# Designing a minibinder against an ester cyclase

The target is an ester cyclase from unclassified Euryarchaeota.

Target sequence: MTIAENLRVIDSGIAALNAHDWDRFVRLHAESVIDLNPAAPEPIKGRAAVRAYYEQFNRAFPDLRTQKDRSFGQGDWVCLETTSSGTHKGPLLGPGGQAIPATGKSFSMKVAGVFKLERRQITEVHEYFDLAGFMAQLGLSPK

Starting binder: SKKKTFLKSVKLLVALVKEAAEKNPALLKSVKKYLADMEKNAGKKPKKVLKSAQKIAEAFAKSIPPEDESAFRMIRVEIKMIAFSVKELESQ

Modelled complex:
């Protein structure tokens, strides 16, 4: 796989996410995908779990939009920086596994992602963002 | 709307259960009627949907090894979202 091909897969993932096309989104991932996410206490493993995590997040933020700020690749890896934003209008999965009712508040935050690709599919996702800042924007402490 | 949110949760749970049980024919067979009941009752009887979802969770708890926990954890999360939505629909 070329770096350019890997970058196009990541771009397709952003497009699918913004279009709420979960079938397309999940097919860009390997069956054995592992997603390390600060908001999840344990690794998210497999297509089903990845789909479920992102669908519930988009359900909490129906206007969720992810804008690519920059990306670059090296070997089988892509680094991606995005700005994500949304308004909290649906139930959100809390850190204790509880459903948090809609607050009506908005967030905007930078997200960095490191992706490993094999055969045009994402096999690893390592996500980095300010979870405390995100929760604070929604009025959901701890402070 | 609250009903739209509930229906999205039901649809996601059905997809999750089918995917998670795909390689376990005995488990899939054991939950098949509850999946059909959820789809049948989704627009009409939210409490029955929740009861069927809880039966699916019971079947998974008996059958799924710890190493497959990620998908089961998300199934349990989605059942909590359905429970929350049922309570919201009842309070209207």
């Amino acid at each position: 796989m070329t770096i350019a091909e890997n970058l196009r897969v990541i771009d397709s993932g952003i497009a699918a996410l913004n279009a709420h096309d979960w079938d397309r989104f999940v097919r860009l991932h390997a069956e054995s995908v592992i997603d390390l996410n600060p908001a999840a206490p344990e690794p998210i493993k497999g297509r089903a779990a990845v789909r479920a995590y992102y669908e519930q997040f988009n359900r909490a933020f129906p206007d969720l939009r992810t804008q690519k700020d920059r990306s670059f690749g090296q070997g089988d890896w892509v680094c991606l920086e995005t700005t994500s934003s949304g308004t909290h209008k649906g139930p959100l999965l809390g850190p204790g596994g509880q459903a948090i009712p809609a607050t009506g508040k908005s967030f905007s935050m930078k997200v960095a992602g490191v992706f490993k690709l094999e055969r045009r599919q994402i096999t690893e996702v390592h996500e980095y963002f300010d979870l405390a800042g995100f929760m604070a924007q929604l009025g959901l402490s701890p402070k | 709307s609250k009903k739209k949110t509930f229906l999205k949760s039901v649809k996601l749970l059905v997809a999750l259960v089918k995917e998670a049980a795909e390689k376990n024919p005995a488990l899939l067979k054991s939950v098949k009627k509850y999946l059909a009941d959820m789809e049948k009752n989704a627009g009409k009887k939210p409490k029955k949907v929740l009861k069927s979802a809880q039966k699916i969770a019971e079947a998974f708890a008996k059958s799924i090894p710890p190493e497959d926990e990620s998908a089961f954890r998300m199934i349990r999360v989605e059942i909590k979202m359905i429970a929350f939505s049922v309570k919201e629909l009842e309070s209207q």

All structures and binding effects here are computed rather than measured, so they may be mistaken.

## Step 1: E to W at position 19, S to W at position 70

Problem: The binder's E19 touches target A48, while its S70 rests on target K45 and hydrogen-bonds to that residue's backbone. What happens when both become tryptophan?

Solution: Predicted affinity is far lower, and no reliable binding mode emerges. The bulky rings may crowd the interface, though neither mutation can be blamed individually. The starting binder remains the working design.

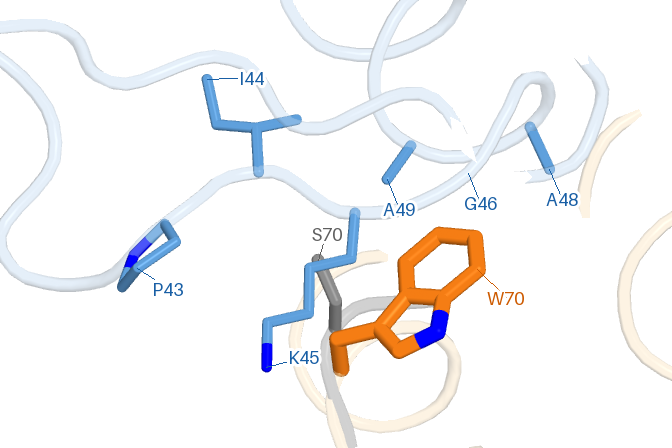
S to W at position 70, overlaid on the starting pose near target K45, with the old side chain gray, the new one orange and target residues blue. These views use one predicted model apiece and draw its polar contacts as dashes; the text goes by what most predictions agree on, which may be fewer bonds.

## Step 2: L to F at position 16

Problem: L16, on the binder's first helix, lies against target A48 and A52. How does an aromatic ring fare here?

Solution: It scores below the working design, and its placement is uncertain. These alanines sit on a helix and may leave too little room for a rigid ring.

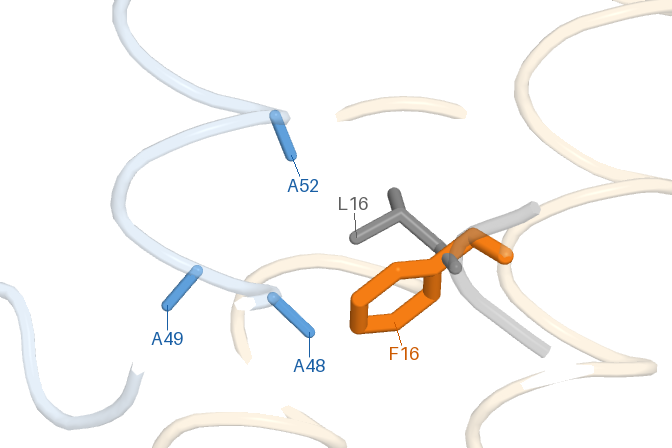
L to F at position 16, with target A48, A49 and A52.

## Step 3: M to I at position 81

Problem: M81, on the binder's fourth helix, nestles against target P91, L92, L93 and A99. What does a branched side chain do?

Solution: The score is essentially unchanged, so methionine stays. Isoleucine keeps target P91 and trades the other contacts for R59, which suggests some freedom in how this patch is covered.

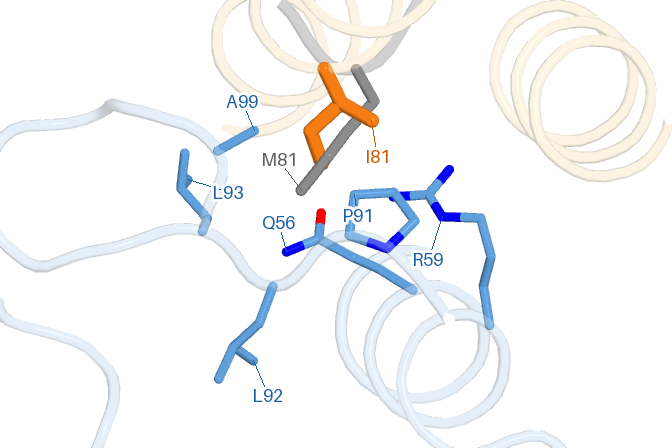
M to I at position 81, with target R59, P91, L92, L93 and A99.

## Step 4: E to Y at position 78

Problem: The binder's E78 forms a salt bridge with target R59. How does tyrosine compare?

Solution: It underperforms badly in silico and cannot be docked with confidence. Losing the negative charge that pairs with the arginine is a likely cause.

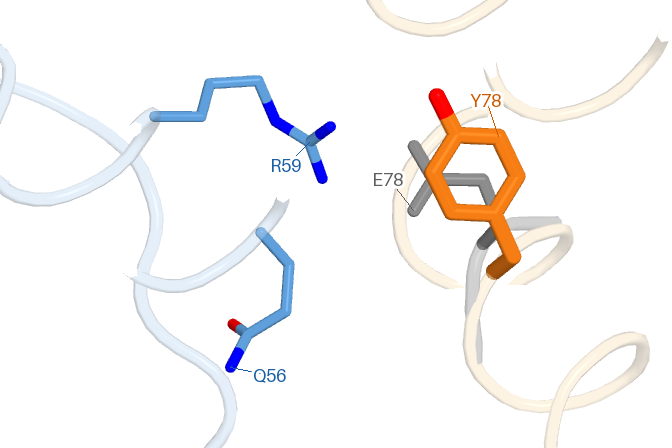
E to Y at position 78, overlaid on the starting pose beside target Q56 and R59.

## Step 5: R to H at position 73

Problem: The binder's R73 leans on target E42 and forms a salt bridge with it. What follows from swapping in histidine?

Solution: Predicted affinity is about level, and arginine is retained. Histidine touches target P41 instead. Elsewhere, binder E19 gains a hydrogen bond to the target's R47 backbone, while binder S70 loses its bond to K45. The E42 salt bridge appears dispensable.

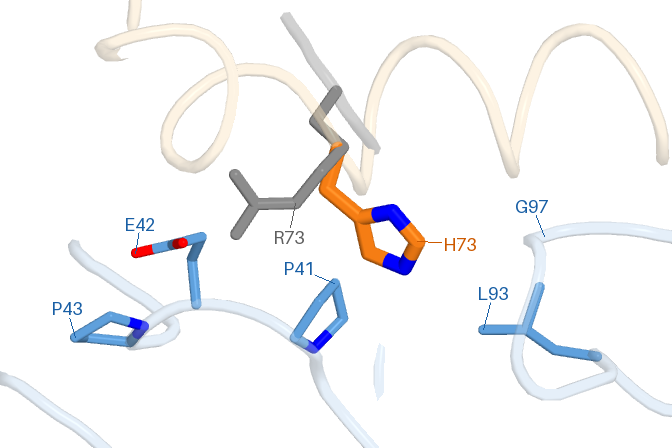
R to H at position 73, with target P41, E42 and P43.

## Step 6: F to L at position 84

Problem: The binder's F84 covers target P91, A99 and P101. What is the effect of leucine?

Solution: The variant is inferior by the score, with no dependable pose. Aromatic rings stack well on prolines, and leucine probably covers this patch less fully.

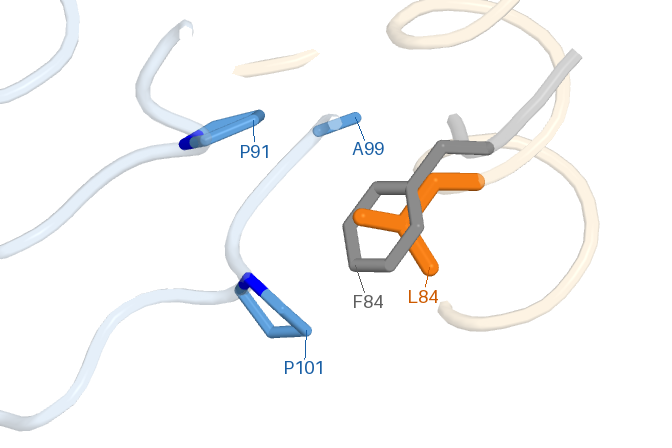
F to L at position 84, with target P91, A99 and P101.

## Step 7: A to T at position 71, E to K at position 78

Problem: The binder's A71 only grazes target A49, and its E78 pairs with target R59. How do threonine and lysine fare together?

Solution: They score far below the working design, and the complex is poorly defined. Lysine would put a positive charge beside R59, a plausible cause given step 4, although the threonine may contribute.

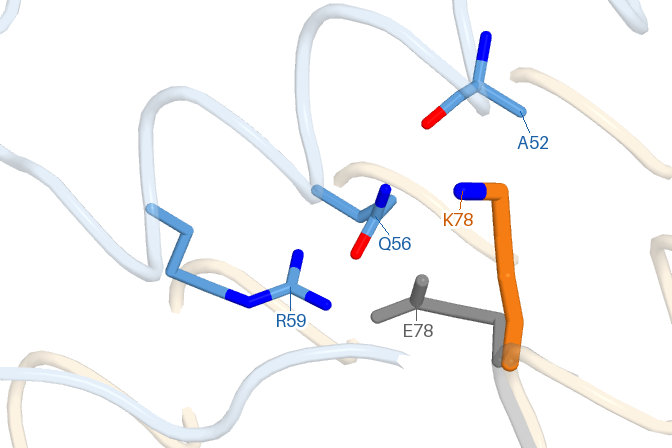
E to K at position 78, overlaid on the starting pose near target A52, Q56 and R59.

## Step 8: S to V at position 70

Problem: The binder's S70 hydrogen-bonds to the backbone of target K45, in a loop. What if it becomes nonpolar valine?

Solution: Predicted affinity is lower, and the pose is doubtful. Valine lacks a hydroxyl and adds a branch, and either could spoil a close approach to the loop.

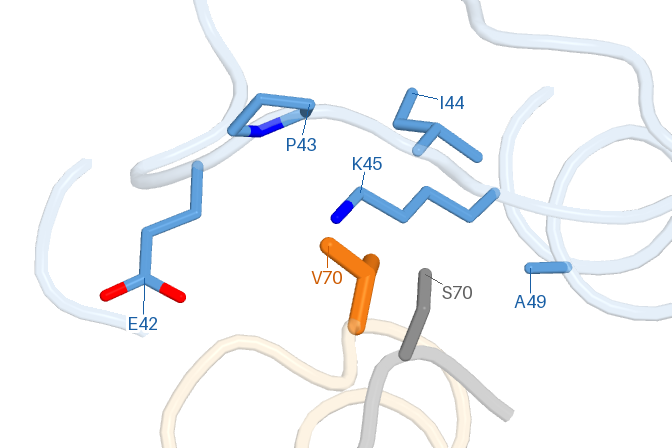
S to V at position 70, with target P43, I44 and K45.

## Step 9: L to A at position 16

Problem: The binder's L16 meets target A48 and A52. What does trimming it to a methyl group do?

Solution: The variant underperforms in silico and yields no trustworthy pose. Alanine may be too short to fill the space between the helices.

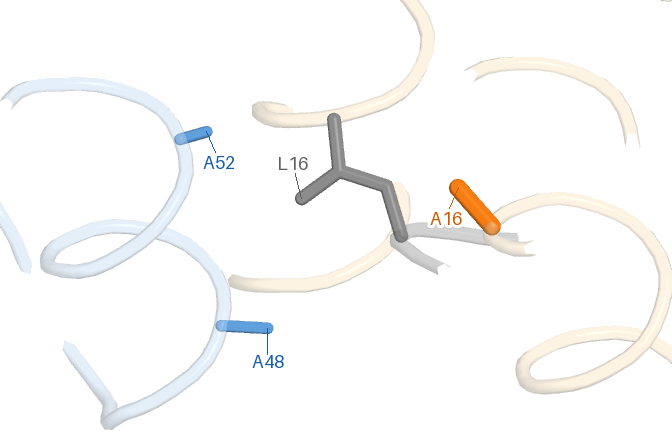
L to A at position 16, with target A48 and A52.

## Step 10: L to M at position 16, R to Q at position 73

Problem: Binder L16 contacts target A48 and A52, and binder R73 pairs with target E42. How do methionine and glutamine compare?

Solution: The pair is inferior by the score, and its docking is uncertain. Position 73 tolerates histidine, so suspicion falls on the long, flexible methionine, but the effects are not separated.

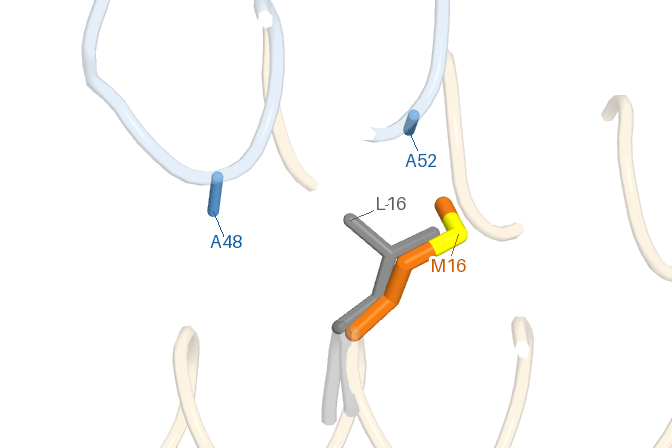
L to M at position 16, with target A48 and A52.

## Step 11: S to T at position 70

Problem: The binder's S70 sits against target K45 and bonds to its backbone. What happens with threonine, which also carries a hydroxyl?

Solution: It scores below the working design, without a convincing pose. Since valine fares similarly, the site probably lacks room for a branched side chain, with or without a hydroxyl.

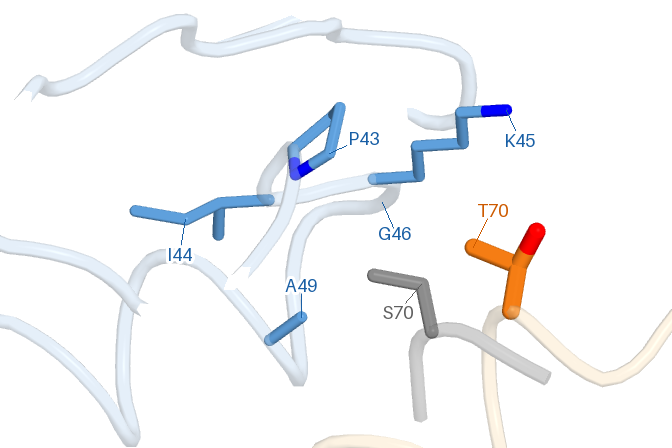
S to T at position 70, with target I44, K45 and G46.

## Step 12: E to L at position 19

Problem: E19, on the binder's first helix, touches only target A48. What does an uncharged leucine do here?

Solution: Predicted affinity is far higher, and this becomes the working design. L19 lies against target V26, R47, A48 and R51. Valine, alanine and the hydrocarbon stems of arginines offer a greasy surface that likely suits leucine better than a carboxylate. Binder K8 also reaches target R59 and binder L12 reaches Q56, while the R73 salt bridge to target E42 drops out.

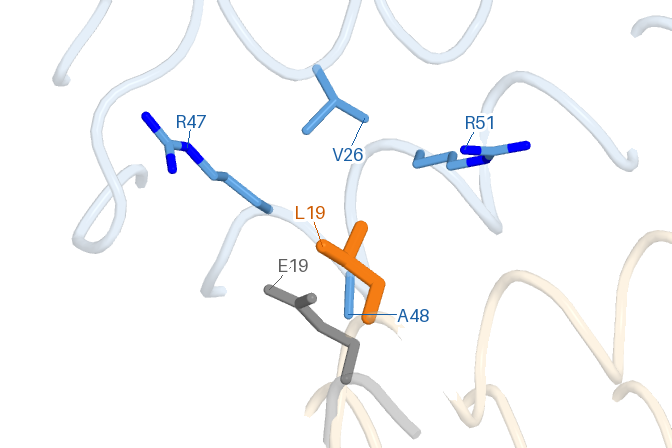
E to L at position 19, with target V26, R47, A48 and R51.

## Step 13: M to Y at position 74, S to A at position 91

Problem: On the binder's fourth helix, M74 contacts target A49, A52 and Y53, while S91 has no consistent target partner. How do tyrosine and alanine fare?

Solution: The variant outperforms the working design in silico, and both mutations carry forward. Y74 keeps methionine's partners and adds target I44 and L93, while binder A91 stays off the interface. Some contacts lapse, including binder L16 with target A48. The ring plausibly fills a hydrophobic hollow better, but alanine could help by stabilizing the helix, and neither is tested alone.

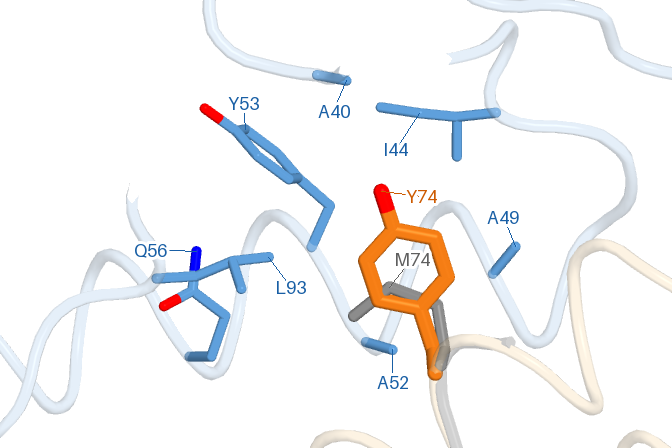
M to Y at position 74, with target I44, A49, A52, Y53 and L93.

## Step 14: L to V at position 16

Problem: The binder's L16 now touches only target A52. What is the effect of valine?

Solution: It is superior by the score and joins the working design. V16 also touches just A52, so the contacts do not explain the gain. A compact side chain larger than alanine may fit best, although phenylalanine, alanine and methionine are tried only before positions 19 and 74 change.

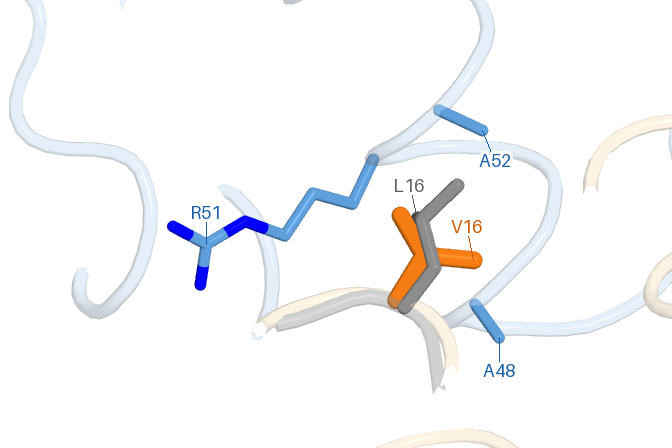
L to V at position 16, with target A48, R51 and A52.

## Step 15: L to Y at position 12

Problem: L12, on the binder's first helix, rests on target E55 and Q56. How does tyrosine compare?

Solution: Predicted affinity is lower, so leucine stays. Y12 keeps target E55, reaches R59 and hydrogen-bonds to N58, but leaves Q56. The added contacts apparently do not make up for leucine's fit.

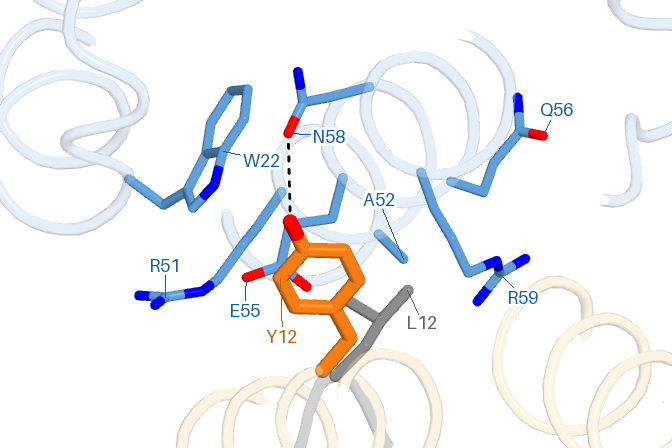
L to Y at position 12, with target E55, Q56, N58 and R59.

## Step 16: R to Y at position 73

Problem: In the current working design, R73 again forms its salt bridge with target E42. What does tyrosine change?

Solution: The two score about the same, and arginine remains. Like histidine, tyrosine shifts to target P41, perhaps trading the charge pair for ring packing of similar worth.

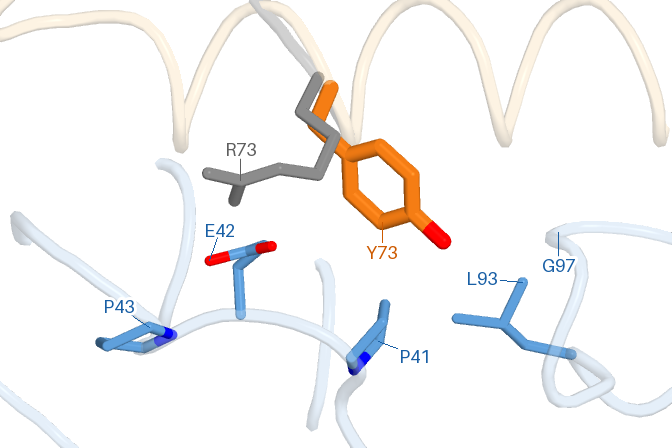
R to Y at position 73, with target P41, E42 and P43.

## Step 17: R to Y at position 73, M to F at position 81

Problem: Binder R73 pairs with target E42, and binder M81 covers target P91, L92, L93 and A99. What if both become aromatic?

Solution: Predicted affinity hardly moves, and neither mutation is kept. Y73 touches target P41 and E42, and F81 retains methionine's partners. Binder S70 and Y74 gain hydrogen bonds to the target backbone at P43 and E42, respectively, without evident benefit. Both mutated positions seem permissive.

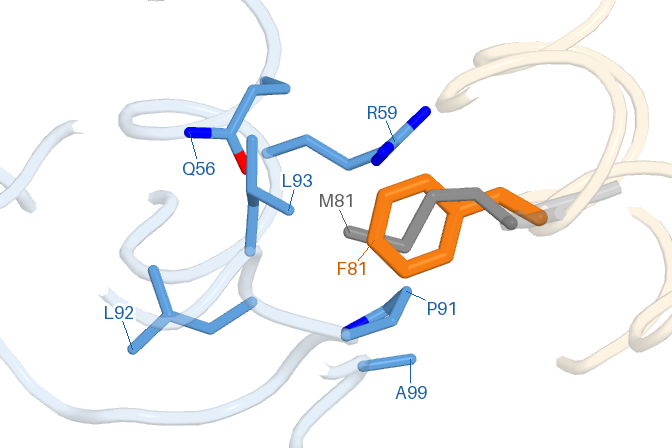
M to F at position 81, with target P91, L92, L93 and A99.

## Step 18: L to E at position 12, K to T at position 23

Problem: Binder L12 lies on target E55 and Q56, and K23, in a binder loop, forms a salt bridge with target E31. How do glutamate and threonine fare?

Solution: The variant is far inferior by the score and is set aside. E12 pairs with target R51 but sits near the negative E55 and loses Q56. T23 makes no lasting contact, and binder Y74 slips off target A52. Repulsion and the lost E31 bridge could both contribute.

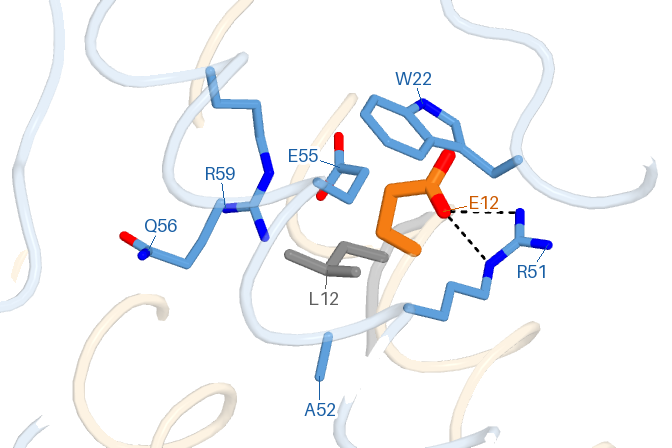
L to E at position 12, with target R51, E55 and Q56.

## Step 19: L to V at position 12

Problem: The binder's L12 spans target E55 and Q56. What does the shorter valine do?

Solution: It scores below the working design and is not adopted. V12 touches only E55. Every replacement tried here loses Q56, suggesting that leucine's shape suits this stretch of target helix.

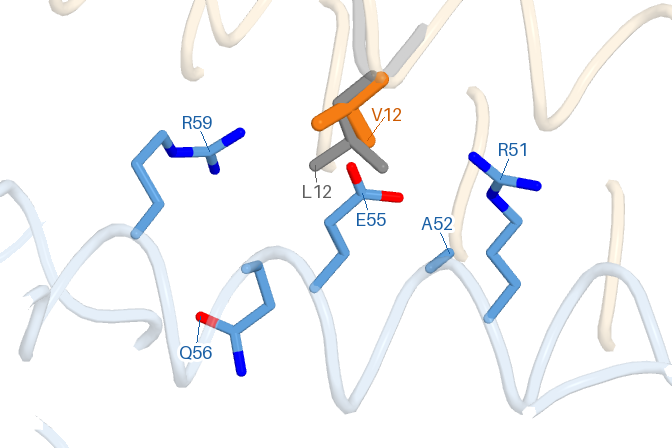
L to V at position 12, with target E55 and Q56.

## The final design

The best design comes from step 14. It carries L to V at position 16, E to L at position 19, M to Y at position 74 and S to A at position 91. Its predicted affinity is far higher than the starting binder's, and its interface is modelled with confidence.

Final sequence: SKKKTFLKSVKLLVAVVKLAAEKNPALLKSVKKYLADMEKNAGKKPKKVLKSAQKIAEAFAKSIPPEDESAFRYIRVEIKMIAFSVKELEAQ

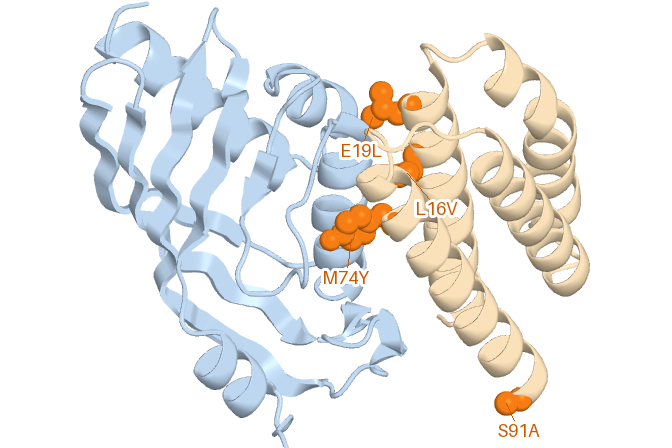
The final complex, with the target pale blue, the binder pale orange and the mutated side chains as orange spheres.

## What this target wants from a binder

The predictions favor well-sized hydrophobic side chains on the binder's first helix: L12 against target E55 and Q56, V16 against A52, and above all L19 against V26, R47, A48 and R51. On the fourth helix, they favor small S70 at the target's K45 backbone, acidic E78 opposite R59, and aromatic F84 over A99 and P101. Binder Y74 against target I44, A49, A52 and Y53 also looks favorable, though it is tested only alongside the mutation at position 91.

Binder position 81 accepts several sizable hydrophobic residues, and position 73 accepts arginine, histidine or tyrosine. The predictions argue against enlarging S70, removing E78's charge or shrinking F84, and against phenylalanine or alanine at position 16. They also caution against placing an acid beside target E55 while giving up the salt bridge from binder K23 to target E31.